Substitutions in a minibinder against a bacterial DUF1801 domain-containing protein

The target is a bacterial DUF1801 domain-containing protein: MLKCNTIDEYIEQTPKDVQIILRKVRKLISELAPEASEKMAYGLATFYLNGNLVHFGAMKNHLGFYPSPSGIKAFEKELEGKYMYSKGAIQFPYDQEIPYELIGRITRFRIKENRSKD

The starting binder is: VAKLSAKELIRLGLRLAEENADDPDFDDSIQMLATIVQDRLEDAGAGFDEEDLEAVFSEEELEEFGEEMAKHIEEFLKKKQ

Here is the predicted structure of the unmutated complex.
Amino acid sequence: MLKCNTIDEYIEQTPKDVQIILRKVRKLISELAPEASEKMAYGLATFYLNGNLVHFGAMKNHLGFYPSPSGIKAFEKELEGKYMYSKGAIQFPYDQEIPYELIGRITRFRIKENRSKD
Amino acid sequence: VAKLSAKELIRLGLRLAEENADDPDFDDSIQMLATIVQDRLEDAGAGFDEEDLEAVFSEEELEEFGEEMAKHIEEFLKKKQ
């Protein structure tokens, strides 16, 4: 795998159908947090707003979404029975509809948290 | 913690997350980093030892993870005193 310095470079290396998903997630997050910066961190697409905001990436069979453990705890009732998740990650399988509205709500929660750190 | 290599720090973070799997108040930063490392290794079909870390992560990625783990592990351990 080639080293990626930007989210654009990262997306371009993924399969075409995955690129569509990643671009939608990137666009959604950028619209919710226009002041956030983008970078690659930990091998993942990363948005930064007064600290790491969220990470996401293409795994073999799912979109990996990393909203911090606090984001997962806050939304656990909506994840139980619907998605595989751990204390730090949520799996959104490619063979199911990606829940962009849910991703957006979790991201808004994380934005509120990061803005309150000051 | 400052005496440990990047790979040792990453593996310490993984161990701390495993030992605290049932604690909902465990350190969010250590848990986030551990989760990302675990997912990257599992997606590559790798195990979790130092050779697996070297095979999956670049030296830059190892340094990045190691520096962040050291920072948060030191803070975590001070809270345990």

All structures and changes in binding described here are computed predictions, not measurements.

True or false: M32Y is predicted to cost the starting binder some binding? True, so the starting design remains the incumbent, the best so far. In helix 2, M32 only grazes the target, whereas tyrosine packs against target H55, Y66, S68, P69 and G88 and hydrogen-bonds to H55 and the Y66 backbone. However, binder Q31 loses target P69 and binder T35 loses target Y66, suggesting that the ring displaces its neighbors.

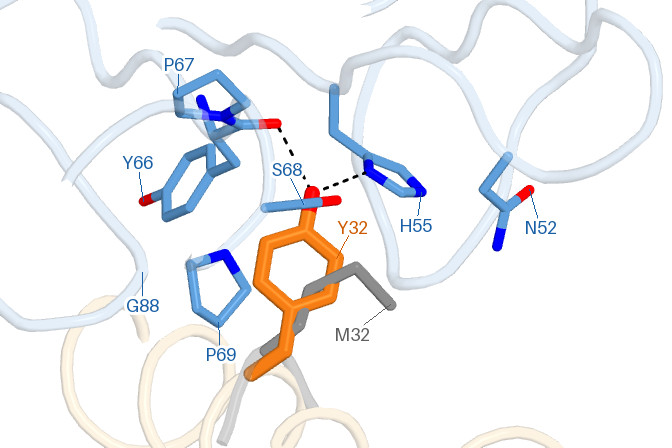
M32Y is shown near target H55, Y66 and P69, with the old side chain gray, the new one orange and target residues blue. Only one of the repeated predictions is pictured each time, with dashes for its possible hydrogen bonds; the text goes by what most predictions agree on, which may be fewer bonds.

What is the expected binding outcome of F65I relative to the incumbent? Likely improved, and F65I is carried forward. Both side chains pack from helix 4 against target Y42, but binder I36 now also reaches target H55. The smaller, branched isoleucine may let the helices settle more closely onto the target.

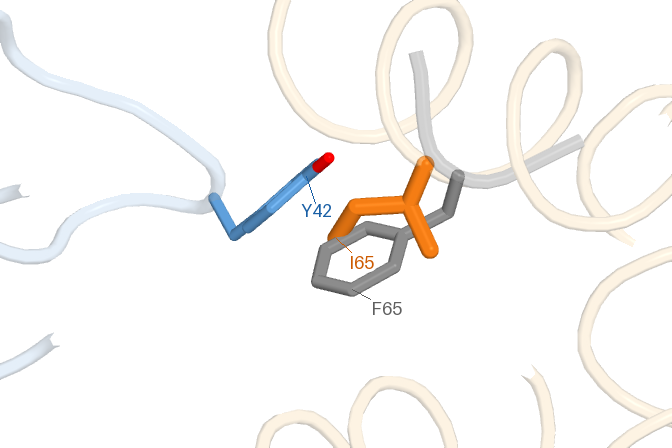
F65I is shown beside target Y42.

Is Q31M/F48Y/I65F predicted to be a stronger binder than the incumbent, or a weaker one? A much weaker one. Methionine keeps position 31 against target P69 and K87, and loop position 48 has no lasting contact either way. Binder I36 loses target H55, and backbone hydrogen bonding to target K87 shifts from binder N20 and D23 to A21. Restoring F65 probably contributes, since it undoes the previous gain.

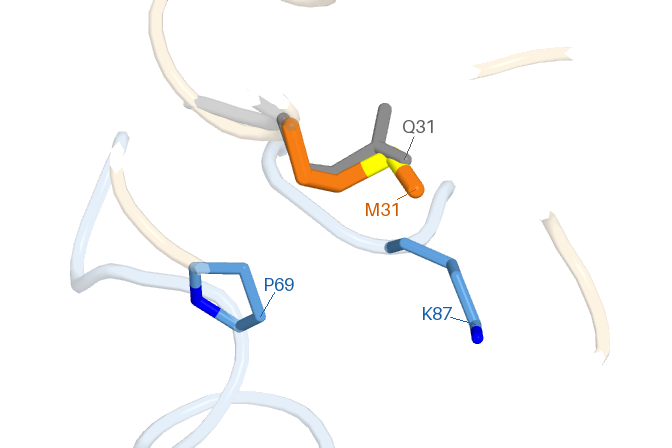
Q31M is shown with target P69 and K87.

Would Q31E/D43E/E64I tighten or loosen the modelled grip on the target? Loosen it greatly. E31 adds a salt bridge to target K87, but E43 stops packing against target K60. In helix 4, I64 gives up the glutamate's packing on target A41 and Y42 and its hydrogen bond to the Y42 backbone, which a hydrocarbon side chain cannot make. These losses plausibly outweigh the new charge pair.

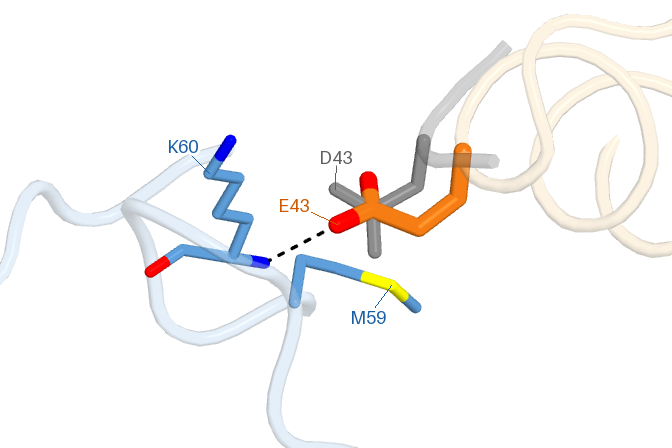
D43E is shown with target M59 and K60.

Suppose A21E/E68D/K71R were present: would predicted binding be poorer? No, better, and this variant becomes the incumbent. The shorter D68 in helix 4 still packs against target Y42 and adds a hydrogen bond to it. Loop position 21 still only brushes target K87, and position 71 makes no stable contact. The new bond is the likeliest explanation, though E68D is not tested alone.

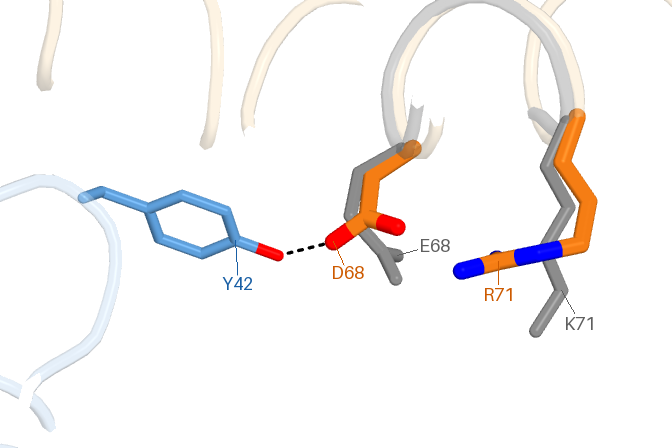
E68D and K71R are shown with target Y42.

Is D23E/M32Y/I36V expected to bind more tightly than the incumbent? No, far less tightly. Y32 again hydrogen-bonds to target H55 and the Y66 backbone, while loop position 23 stays at the fringe of target K87. Shortening I36 to valine in helix 2 keeps target L44 and Y66 but loses Y42 and H55. Thinner hydrophobic packing probably compounds the cost of M32Y.

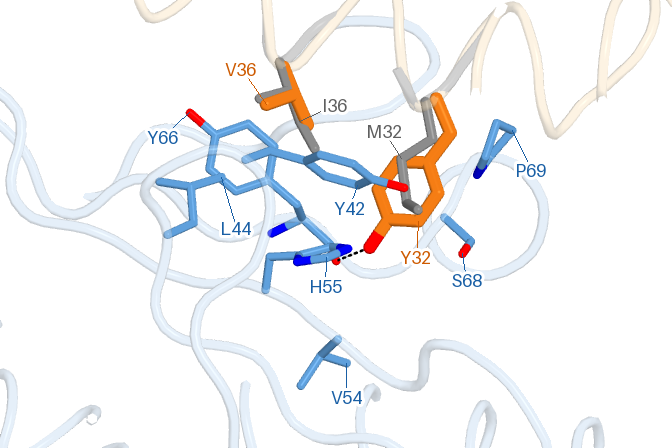
M32Y and I36V are shown among target Y42, L44, H55 and Y66.

True or false: L33F would reduce predicted binding? True, and by a large margin. Either side chain rests against target Y42 from helix 2, but with phenylalanine, binder I36 loses that tyrosine and binder E60 stops packing against target K3. The larger ring seems to crowd a site that leucine already fills.

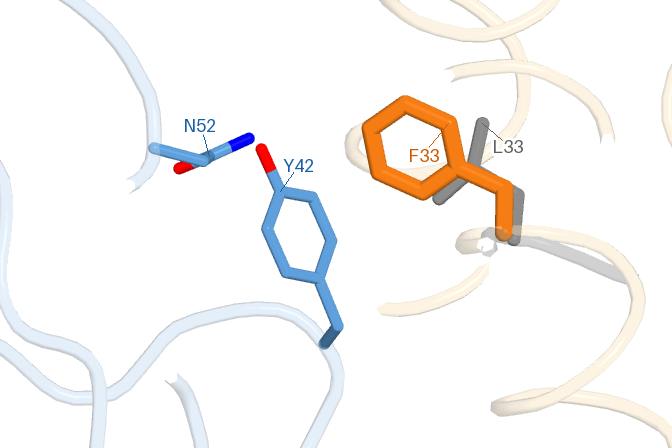
L33F is shown with target Y42 and N52.

How is Q31V/I65L/D68E expected to bind relative to the incumbent? Likely much worse. V31 retains target P69 and K87, and L65 retains target Y42. E68 forfeits the hydrogen bond to that tyrosine, and the binder's N20 backbone lets go of target K87. The lost bonds may matter, but their effect cannot be separated from the changes in side-chain shape.

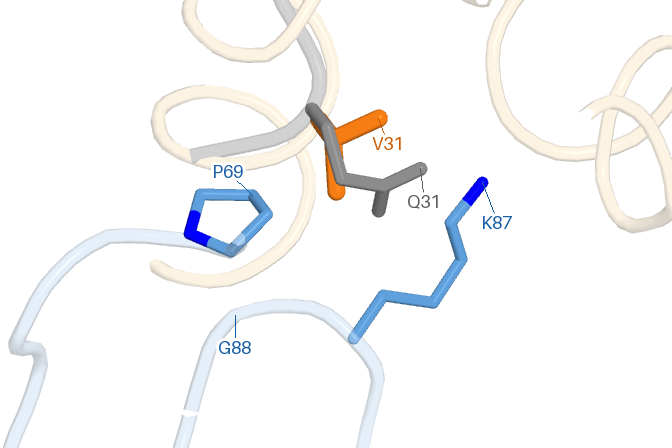
Q31V is shown with target P69, K87 and G88.

Which better describes E21D in the predictions, a stronger binder or a weaker one? Neither; it binds about equally, and the incumbent keeps E21. Both acids merely skim target K87 from a loop, so the difference in length appears to matter little.

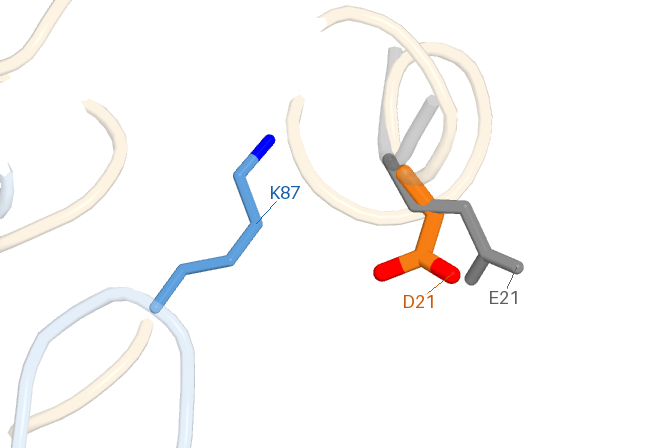
E21D is shown near target K87.

Would A2S/M32S/E61I tighten or loosen the predicted grip? Tighten it, and all three substitutions are carried forward. In helix 4, I61 packs against target Y42, which glutamate scarcely reaches. S32 eases away from target S68, and position 2 has no steady contact. Binder R40 trades its hydrogen bond to the target Y42 backbone for packing on target M59, while binder E60 loses its salt bridge to target K3. Added nonpolar cover for the tyrosine may outweigh the losses, although no substitution is isolated.

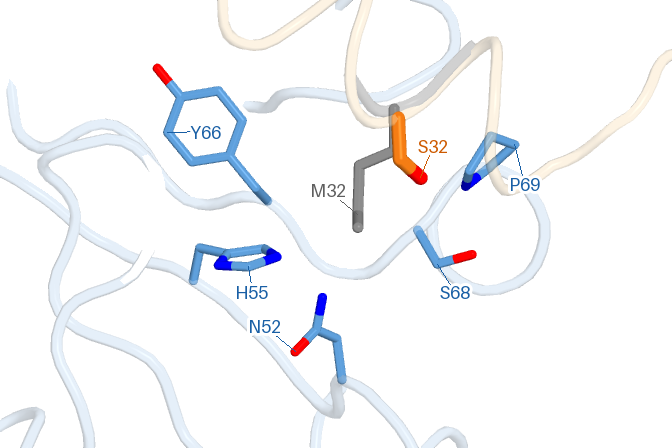
M32S is shown with target H55, S68 and P69.

If N20H/S29G/A55E were present, would the binder be expected to become poorer? No, about as good as before, so the incumbent stays. Position 20 in helix 1 hydrogen-bonds to target K87 through its backbone, which histidine supplies just as asparagine does. Binder positions 29 and 55 make no lasting target contact before or after.

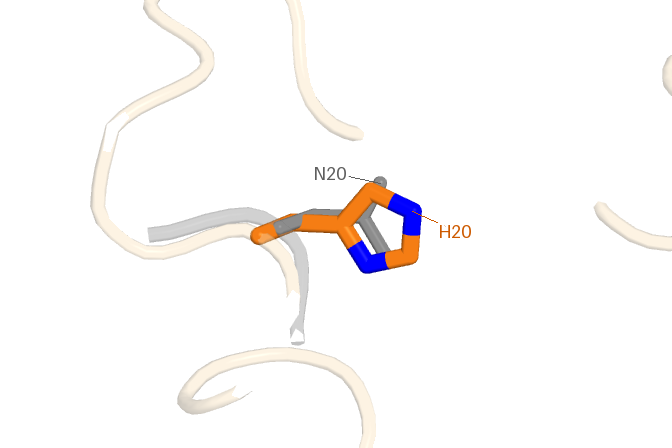
N20H is shown with no target residue near enough to draw.

Does D28L/D43A/I65V bind more tightly than the incumbent, as modelled? No, much less tightly. L28 keeps target P69 and V65 keeps target Y42. A43 in helix 2 still touches target M59 but loses the aspartate's packing and hydrogen bonds with target K60. The backbones of binder D23 and P24 also release target K87 and K73. Removing the polar anchor at 43 is a plausible cause.

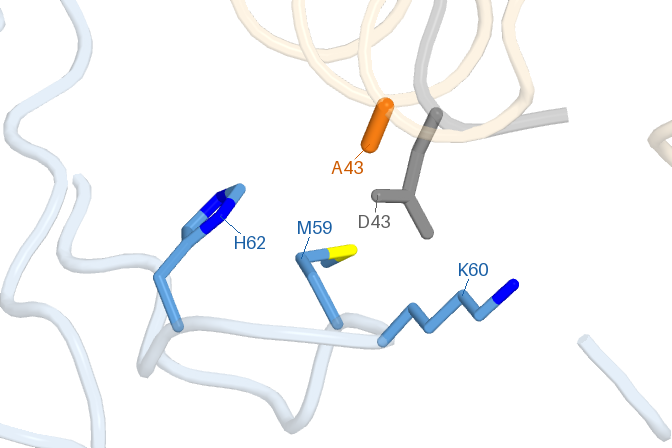
D43A is shown with target M59, K60 and H62.

True or false: E21D/I36E/I65F is computed to lose binding? True, a great deal, despite a salt bridge from D21 to target K87. I36 packs against target Y42, L44, H55 and Y66, whereas E36 keeps only Y66. A carboxylate probably suits this largely nonpolar patch poorly, and the return of F65 may add to the cost.

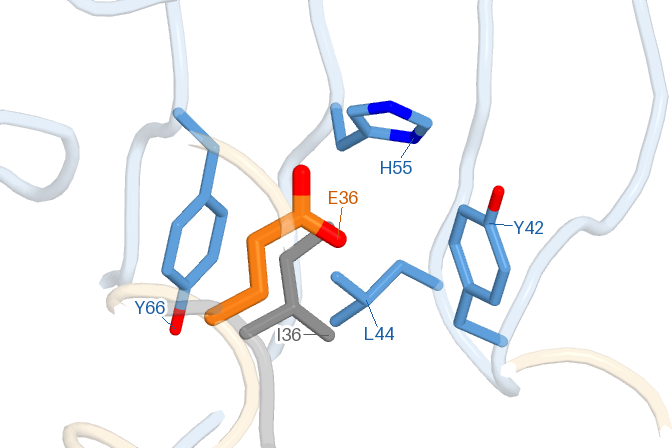
I36E is shown among target Y42, L44, H55 and Y66.

What binding outcome is expected for D22N/T35S/D49T? Likely comparable to the incumbent, which is retained. Loop positions 22 and 49 have no stable target contact. In helix 2, S35 gives up threonine's packing on target Y66 and A89 but hydrogen-bonds to the target G88 backbone. Binder D39 gains target A89 and Q91, and binder E60 regains its salt bridge to target K3, perhaps balancing the loss.

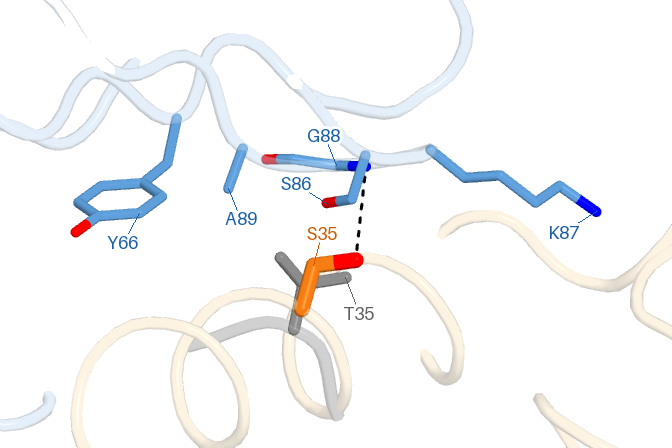
T35S is shown with target Y66, G88 and A89.

Is T35S alone predicted to make a stronger binder or a weaker one? Neither, and T35 stays. Serine makes the same exchange of packing for a hydrogen bond, while binder D39 gains packing on target A89 and hydrogen bonds to target H62 and Q91. Either small hydroxyl side chain apparently serves here.

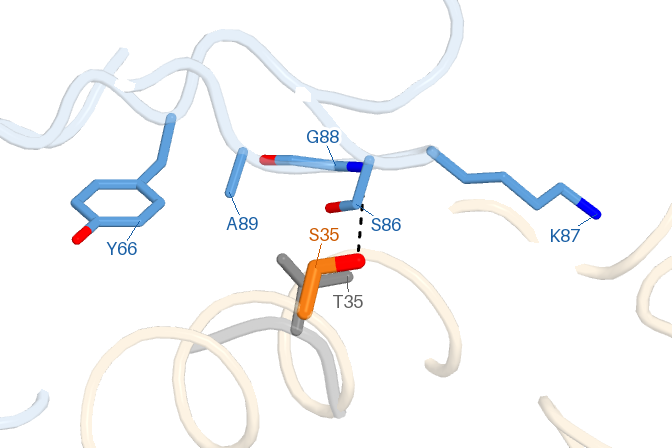
T35S is shown beside target Y66 and the loop from S86 to A89.

Would D23Y/Q31Y/R40L tighten or loosen the computed grip? Loosen it. Y23 loses the backbone hydrogen bond to target K87, and Y31 loses target P69. L40 keeps target M59 and, along with binder F57, reaches target M1, but binder P24 and T35 lose target K73 and Y66, respectively. The new nonpolar contacts seem not to repay the disruption elsewhere.

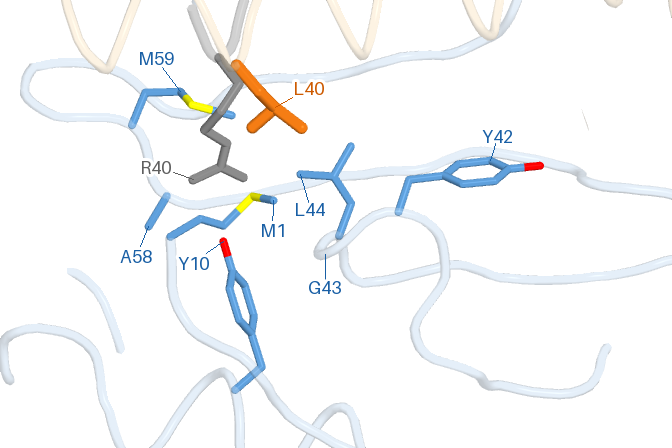
R40L is shown with target M1, Y42 and M59.

Suppose D43V/E64D/I65M were present: would predicted binding suffer? Yes, severely. V43 abandons target M59 and K60 for H62. D64 keeps the charge but appears too short to pack on target A41 and Y42 or bond to the Y42 backbone, while M65 stays against that tyrosine. Binder T35, D39 and R40 gain contacts as D23, P24 and D28 lose theirs. The changes at 43 and 64 are the likeliest causes.

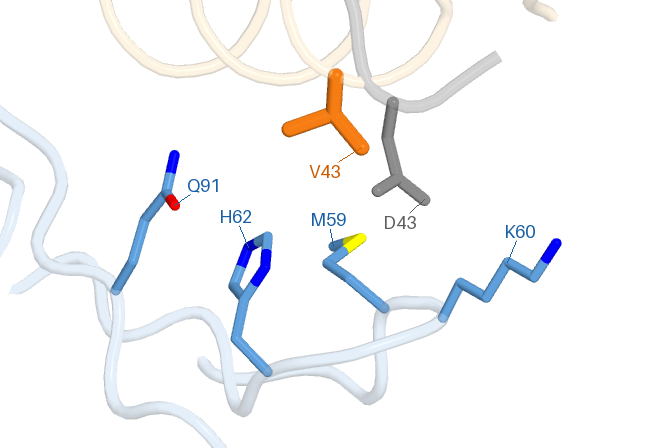
D43V is shown with target M59, K60 and H62.

The best design carries A2S/A21E/M32S/E61I/F65I/E68D/K71R. It is predicted to bind far better than the start, and its interface is modelled with confidence: VSKLSAKELIRLGLRLAEENEDDPDFDDSIQSLATIVQDRLEDAGAGFDEEDLEAVFSEEILEEIGEDMARHIEEFLKKKQ

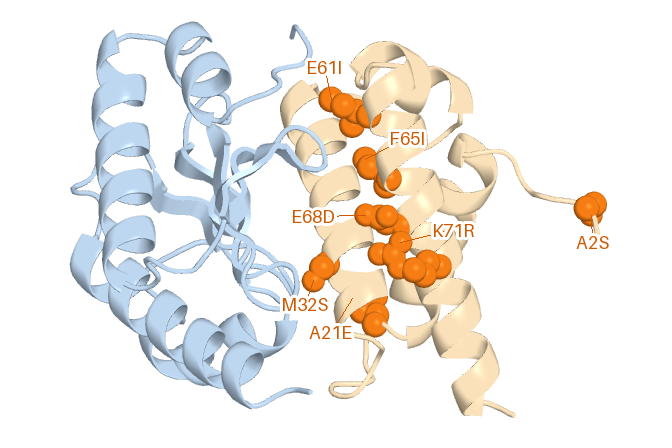
The final complex is shown with the target pale blue, the binder pale orange and side chains that differ from the start as orange spheres.

The predictions favor surrounding target Y42 with aliphatic side chains at binder L33, I61 and I65, together with acids of suitable length for hydrogen bonding, E64 and D68. Of the gains, only F65I is isolated. Along helix 2, they favor hydrophobic I36 against target Y42, L44, H55 and Y66, and D43 bonded to target K60. Binder D39 holds target Y66, binder D28 and Q31 cover target P69, and position 35 accepts threonine or serine. The binder backbone at 20, 21, 23 and 24 engages target K87 and K73, with some side-chain freedom at 20 and 21.

The predictions disfavor the aromatic rings tried at binder positions 32, 33 and 65, even where a ring adds contacts. Less certainly, because the evidence comes from combined substitutions, they also argue against shrinking or charging I36 and against replacing D43 or E64.